# Substitutions in a nanobody against an ArsR family regulator

The target is an ArsR family transcriptional regulator from Actinomycetes.

Target sequence: MDEVIHAPVRFSIVAALAGVDYADFATIRDAVEVTDSTLSKQASVLEKAGYVKVSKGYVGKRPRTWLSLTRDGRRAYASHLAALRAIAGG

Starting nanobody, numbered sequentially: QVQLVESGGGLVQAGASLRLSCAASGSALSSPDYELGWYRQAPGKQRELVAAISSDGSFTNYADSVKGRFTISRDRAKNMVYLQMNSLKPEDTAVYYCNFWLFRGGLASHSWGQGTQVTVSS

In silico complex, binder last:
């Protein structure tokens, strides 16, 4: 069981990112239903763990913060789901 | 949907110049919100940004290691993207990939060419 991914908000962030290549900060914030401050703190934990990458990309001249799962993050998420399934008797 | 085909790579000596070309085609080019660019990957290294240009050409971005030596440009009529590489150094040796970074609402994705090898000998 991966304790970094197991936390409810961090699990939601990772699950939302698993379905996409990149999502901007506001899209993930709204999908997970948390504040800017909460998302920033939880994304930083995931980034330090090597599971999430924070990138800056420009739409026109306006910078946006983009979030994505790293290769390690996608692997860790898949392993975490397998562990949860085993606990549930699957 | 976009296809990217790179050309112009080769073996050159340090201090030489090369110009890479990327032919882009496909329906995604109708989108107003994308960047075209060049990334490179040396053996054993992660793929890194070299240069990017916005869809309308108004914004460019360069890696610090290539500023002043490389210039990205595009021909919108021909759907071409170019990377002019001057004062090449052995550390510029890598496979260079054309990249299309599509932005759609709050989501984004990359598309890649197959790459062209650039080798700079001392």
């Amino acid at each position: 069981m991966d304790e970094v991914i197991h936390a409810p908000v961090r699990f939601s962030i990772v699950a939302a990112l698993a379905g996409v290549d990149y999502a901007d900060f506001a899209t993930i914030r709204d999908a997970v239903e948390v504040t800017d401050s909460t998302l920033s703190k939880q994304a930083s934990v995931l980034e330090k763990a090597g599971y999430v990458k924070v990138s800056k990309g420009y739409v026109g001249k306006r910078p946006r913060t983009w979030l994505s799962l790293t290769r390690d993050g996608r692997r860790a998420y898949a392993s975490h789901l397998a562990a949860l399934r085993a606990i549930a008797g699957g | 949907q976009v296809q990217l085909v790179e050309s112009g790579g080769g073996l050159v000596q340090a201090g030489a110049s090369l110009r890479l070309s990327c032919a882009a085609s496909g329906s995604a080019l109708s989108s107003p919100d994308y960047e075209l660019g060049w990334y490179r990957q040396a053996p054993g290294k992660q793929r890194e940004l070299v240069a990017a240009i916005s869809s309308d050409g108004s914004f460019t971005n360069y890696a610090d290691s290539v500023k002043g030596r490389f210039t990205i440009s595009r021909d919108r009529a021909k759907n071409m993207v170019y990377l002019q590489m001057n004062s090449l150094k052995p550390e510029d040796t890598a496979v260079y990939y054309c990249n299309f970074w599509l932005f759609r609402g709050g989501l984004a994705s990359h598309s890649w060419g197959q790459g062209t090898q650039v080798t700079v000998s001392s």

All structures and binding effects here are model predictions, and experiments might show otherwise.

## Trial 1: S54→N

S54, in the binder's CDR2, has no steady contact with the target. The predicted call for S54→N is better, and the variant becomes the incumbent, the design to beat. N54 just grazes target G60. Its extra reach may help, though so faint a contact explains little.

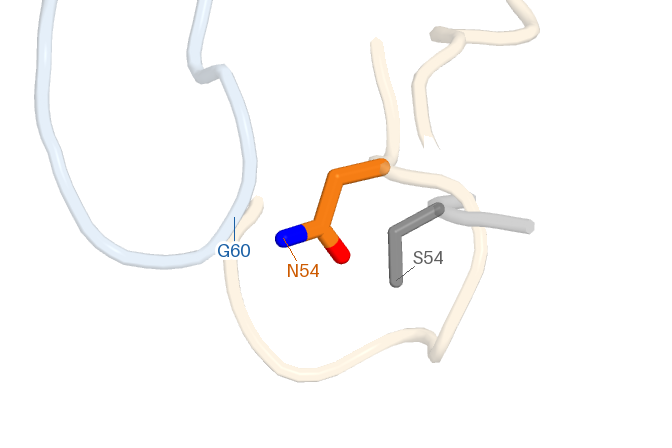
S54→N beside target G60, with the old side chain gray, the new one orange and target residues blue. The close-ups each come from a single predicted structure, whose polar contacts are dashed; the text counts only contacts that most of the models share.

## Trial 2: W101→E

W101, in CDR3, lies against target Y22, S55, K56, G57 and W66. For the W101→E variant, predicted binding deteriorates sharply, and the incumbent stays. The model cannot place the variant reliably. This design probably depends on the broad indole surface, which a charged glutamate cannot replace.

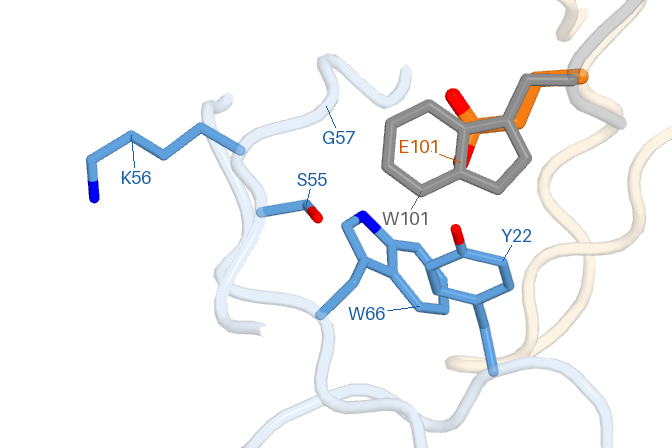
W101→E laid onto the incumbent's pose, near target Y22, K56 and W66.

## Trial 3: G105→R

The backbone of CDR3 residue G105 forms a hydrogen bond with target R64. The calculations indicate that G105→R disfavors complex formation, so it is dropped. No dependable pose emerges. The loop may need glycine's flexibility, or the added positive charge may sit poorly near the target's arginine.

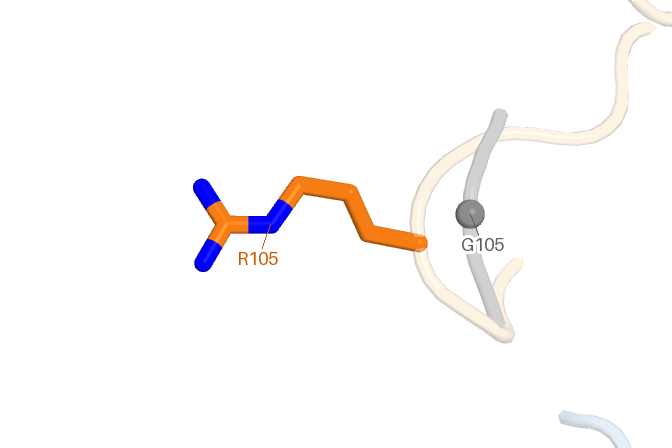
G105→R, with no target residue close enough to be drawn.

## Trial 4: S30→N, E35→N and A108→S

In CDR1, S30 makes no steady contact, while E35 touches target G57 and hydrogen-bonds to the backbone of Y58. In CDR3, A108 forms a backbone-to-backbone hydrogen bond with target Y22 and rests against Y22 and W66. Together the substitutions improve predicted binding, and all are carried forward.

N30 remains uninvolved, and N35 keeps only the bond to target Y58. S108 retains the backbone bond and the packing against target W66, but not that against Y22. Binder W101 also loses its packing with Y22, and binder H110 its hydrogen bond to it. These losses do not explain the gain, and no single substitution can be credited.

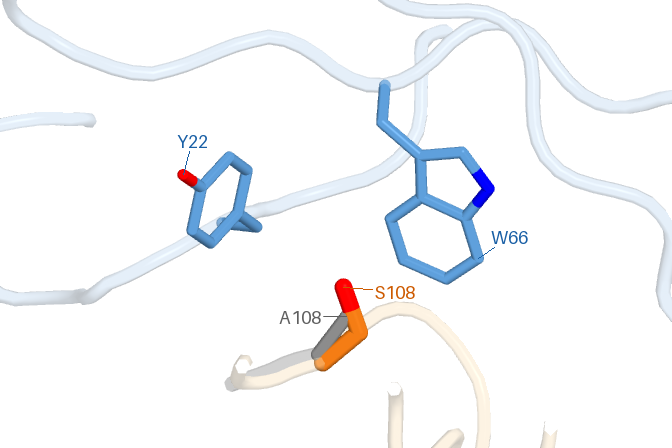
A108→S beside target Y22 and W66.

## Trial 5: G106→A

G106, in CDR3, forms a backbone-to-backbone hydrogen bond with target D24. With G106→A, the computed affinity falls steeply, and glycine is retained. The variant's placement is uncertain. Where two backbones approach this closely, even a methyl group may crowd the target or distort the loop.

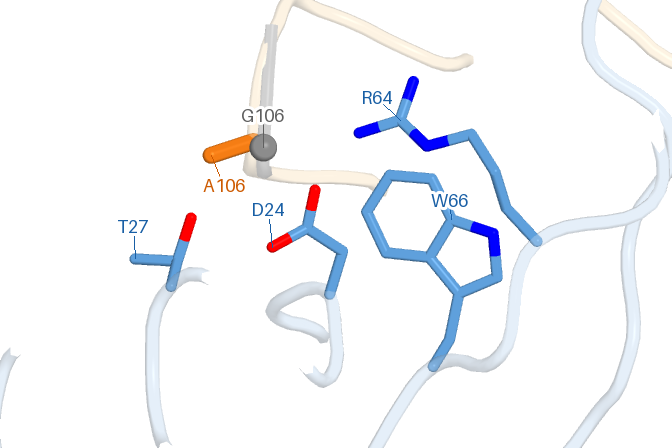
G106→A near target D24, T27, R64 and W66.

## Trial 6: S108→T

Binder S108 pairs with the backbone of target Y22 and nestles against W66. Predicted engagement with S108→T is greatly reduced relative to the incumbent, which stands. The model finds no convincing arrangement. Alanine and serine both fit here, so threonine's branch is probably too bulky for a good fit.

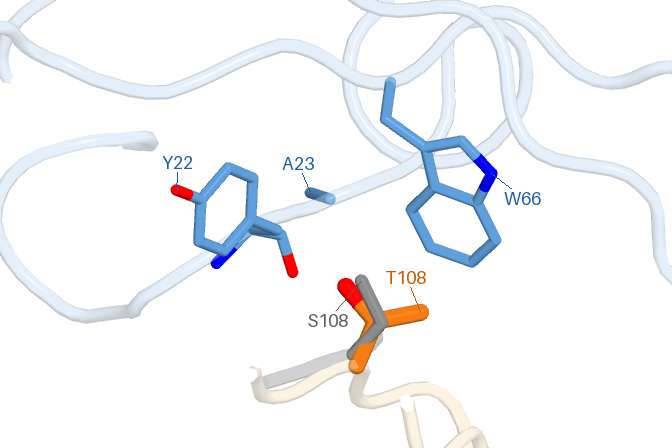
S108→T laid onto the incumbent's pose, near target Y22, A23 and W66.

## Trial 7: S58→R

S58, in CDR2, only brushes target K61. For S58→R the predicted call is no real difference, and the substitution is not kept. R58 finds no steady partner. Binder F59 shifts from target Y58 to G60, while binder W101 and F103 lose target K56 and Y58, respectively. Position 58 seems peripheral enough to tolerate a long, charged side chain.

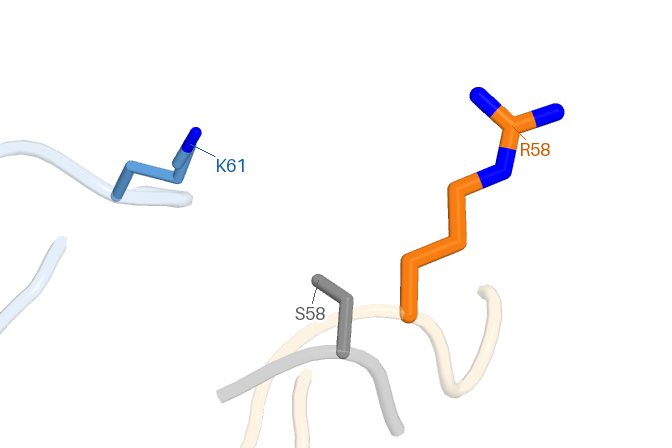
S58→R near target K61.

## Trial 8: D33→E

D33, in CDR1, makes marginal contact with target V59. For the D33→E variant, predicted binding improves, giving a new incumbent. E33 now rests against V59, plausibly because the extra methylene extends its reach. Elsewhere, binder F59 gains target G60, while binder W101 loses target K56 and binder F103 loses target Y58.

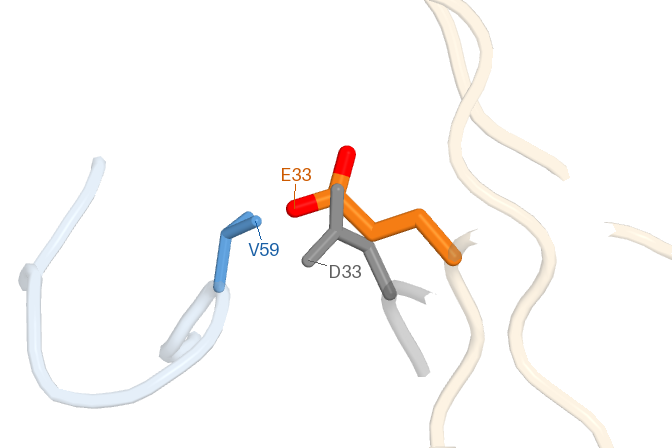
D33→E beside target V59.

## Trial 9: N54→Y and W101→E

Binder N54 grazes target G60, and binder W101 now lies against target G57 and W66. The calculations indicate that N54→Y with W101→E favors complex formation, and both are adopted.

Y54 settles against target V59 and G60, while E101 only skims W66. Binder E33 loses its packing with V59, and binder G105 its bond to target R64. The tyrosine ring may supply an anchor that makes the tryptophan dispensable. However, W101 has already shed contacts since trial 2 and other positions have changed, so the credit cannot be divided.

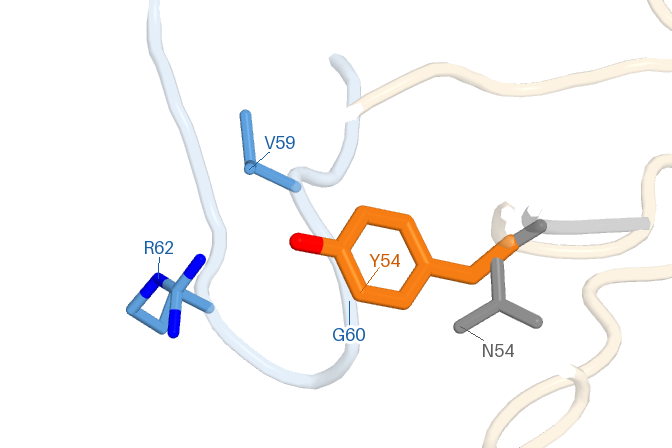
N54→Y near target V59, G60 and R62.

## Trial 10: G106→N

Binder G106 still pairs with the backbone of target D24. G106→N greatly weakens predicted binding and is discarded. The complex cannot be modelled with confidence. A polar side chain fares poorly just as alanine does, suggesting that this position needs glycine's small size or backbone freedom.

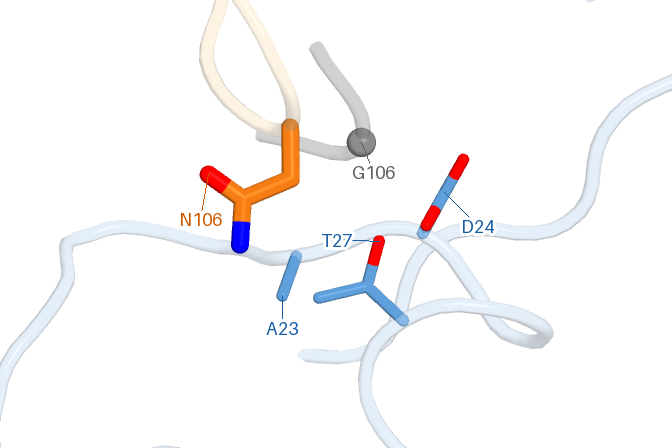
G106→N near target A23, D24 and T27.

## Trial 11: F59→I, F103→L and L107→A

In CDR2, F59 covers target Y58, G60 and K61. In CDR3, F103 meets target V59 and W66, and L107 meets V20 and A23. With these substitutions, the computed affinity falls sharply, leaving the incumbent in place. No reliable pose remains. Each change shrinks a hydrophobic side chain, so lost packing is the likely cause, though the individual costs are unknown.

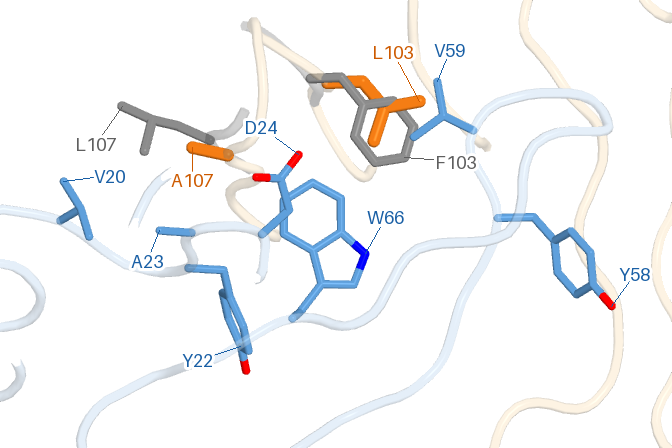
L107→A and F103→L laid onto the incumbent's pose, near target V20, A23, V59 and W66.

## Trial 12: N30→S and Y54→S

Binder N30 has no steady partner, whereas Y54 leans on target V59 and G60. Returning both to serine leaves predicted engagement far below that of the incumbent, which is retained. The variant has no well-defined pose. Losing the ring is the likelier cause, especially with W101 already gone, but this pair does not isolate it.

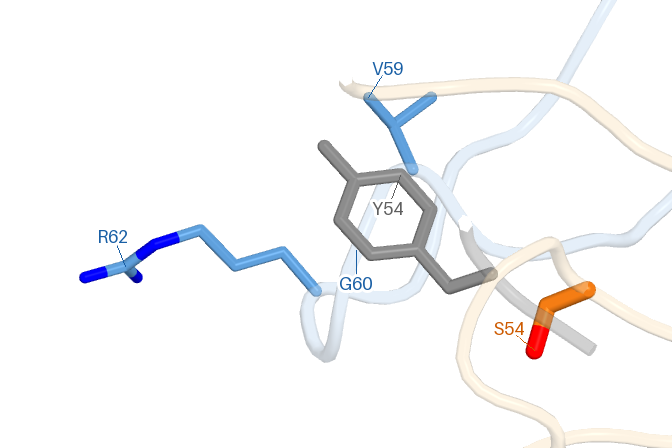
Y54→S near target V59, G60 and R62.

## Trial 13: E33→D and F59→I

In the incumbent, E33 forms a salt bridge with target R62, and F59 spans target Y58, G60 and K61. The predicted call for the pair is much worse, and neither is kept. D33 preserves the salt bridge and also touches target V59, but I59 has no steady contact. This points toward the loss of phenylalanine, whose flat ring probably reaches a surface that isoleucine cannot.

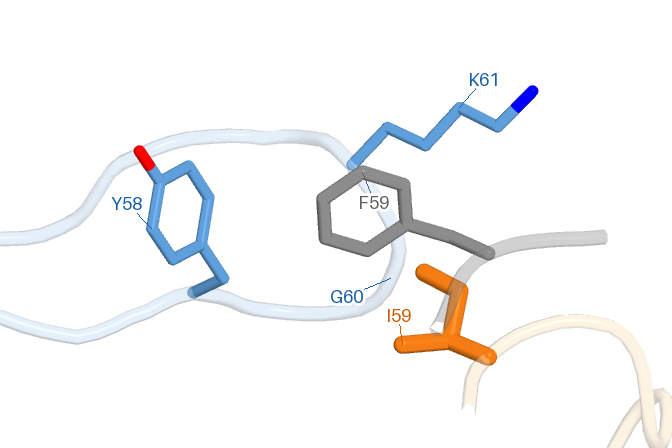
F59→I near target Y58, G60 and K61.

## Trial 14: Y54→R

Binder Y54 rests on target V59 and G60. For the Y54→R variant, predicted binding deteriorates severely, so tyrosine stays. The model cannot settle on a placement. This lone substitution shows that position 54 matters in this design. Arginine probably fails to reproduce the ring's packing, and it may be repelled by target K61 and R62.

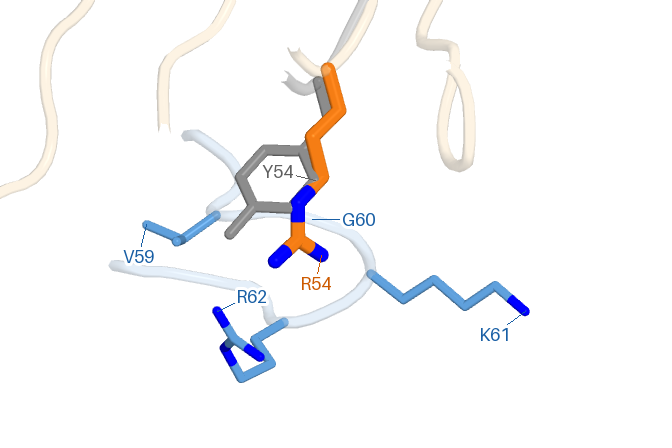
Y54→R laid onto the incumbent's pose, near target V59, G60, K61 and R62.

## Trial 15: Y54→F and N61→Y

Binder Y54 contacts target V59 and G60, and N61, also in CDR2, lies against target Y58. The calculations indicate that the pair strongly disfavors complex formation, and the incumbent holds. The pose is again uncertain. Phenylalanine preserves the ring at 54, so either the missing hydroxyl matters or tyrosine is too large at 61, or both.

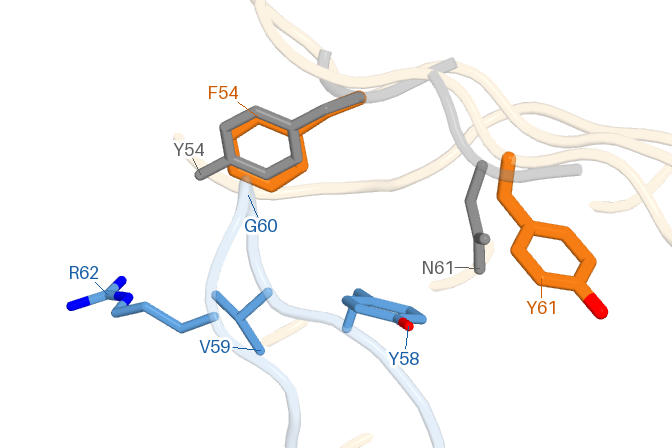
Y54→F and N61→Y near target Y58, V59, G60 and R62.

## Trial 16: S108→D

Binder S108 bonds to the backbone of target Y22 and sits against W66. S108→D markedly weakens predicted binding and is set aside. No trustworthy pose is found. Aspartate adds bulk to an apparently tight site, and burying its charge near the target's aromatic rings is probably costly.

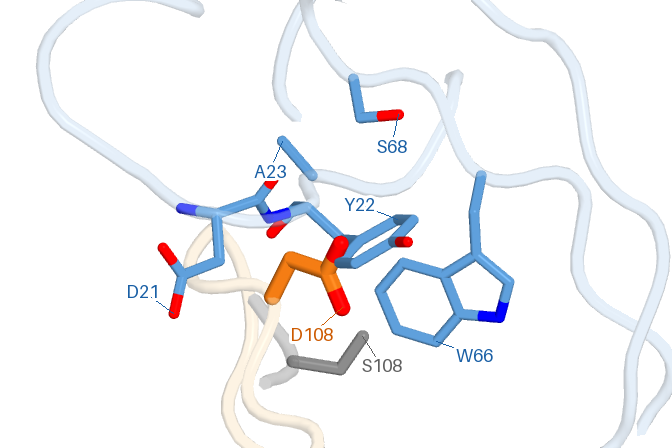
S108→D laid onto the incumbent's pose, near target D21, Y22 and W66.

## Trial 17: L107→Y and S108→I

Binder L107 touches target V20 and A23, while S108 engages Y22 and W66. With both substitutions, the computed affinity falls far, and the incumbent is unchanged.

Y107 keeps leucine's contacts and adds target T27. I108 keeps serine's and adds packing against target Y22, while binder S109 loses target D21. The contacts do not explain so large a drop. The bigger side chains may strain the backbone pairing, consistent with the other enlargements at 108.

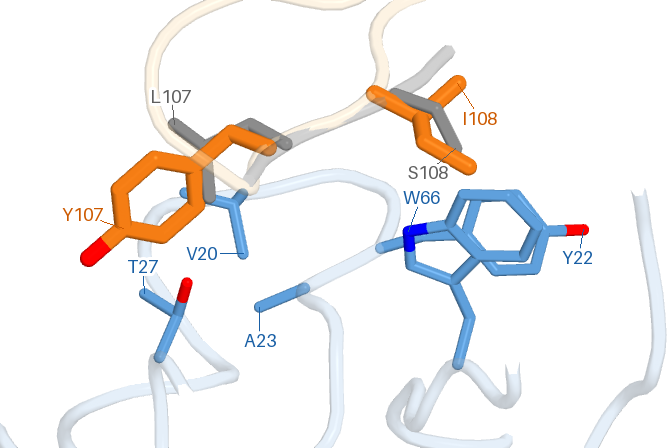
L107→Y and S108→I near target V20, Y22, A23, T27 and W66.

## The resulting design

The best design is that of trial 9, carrying S30→N, D33→E, E35→N, S54→Y, W101→E and A108→S. It is predicted to bind far better than the starting nanobody, and its interface is modelled with confidence.

Final sequence: QVQLVESGGGLVQAGASLRLSCAASGSALNSPEYNLGWYRQAPGKQRELVAAIYSDGSFTNYADSVKGRFTISRDRAKNMVYLQMNSLKPEDTAVYYCNFELFRGGLSSHSWGQGTQVTVSS

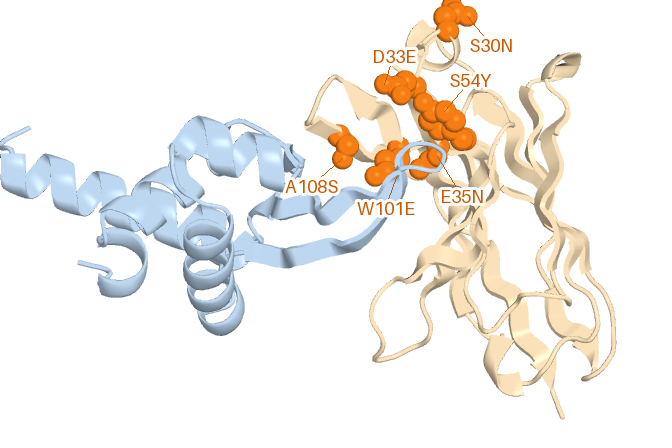
The final complex, with the target pale blue, the binder pale orange and side chains that differ from the start as orange spheres.

## What this target wants from a binder

The predictions favor gripping two regions. Along target V20 to D24, CDR3 pairs backbone to backbone through G106 and S108, flanked by contacts from L107, S109 and H110. This arrangement prefers glycine at 106 and a small, uncharged residue at 108. Leucine suits 107, although its replacements are tested only in combination.

At target Y58 to R62 and nearby W66, the predictions favor aromatic side chains: Y54, F59 and F103, with the support for the phenylalanines coming from their contacts and from combined substitutions. Polar residues complete the site, with binder N35 bonding to the backbone of target Y58, binder N61 lying against Y58, and binder E33 pairing with target R62.

The predictions argue against any side chain at binder position 106, bulk or negative charge at 108, arginine at 54 or 105, and shrinking the hydrophobic contacts together. Replacing W101 is favored only in a design that also carries Y54, so each substitution must be judged alongside the rest of the interface.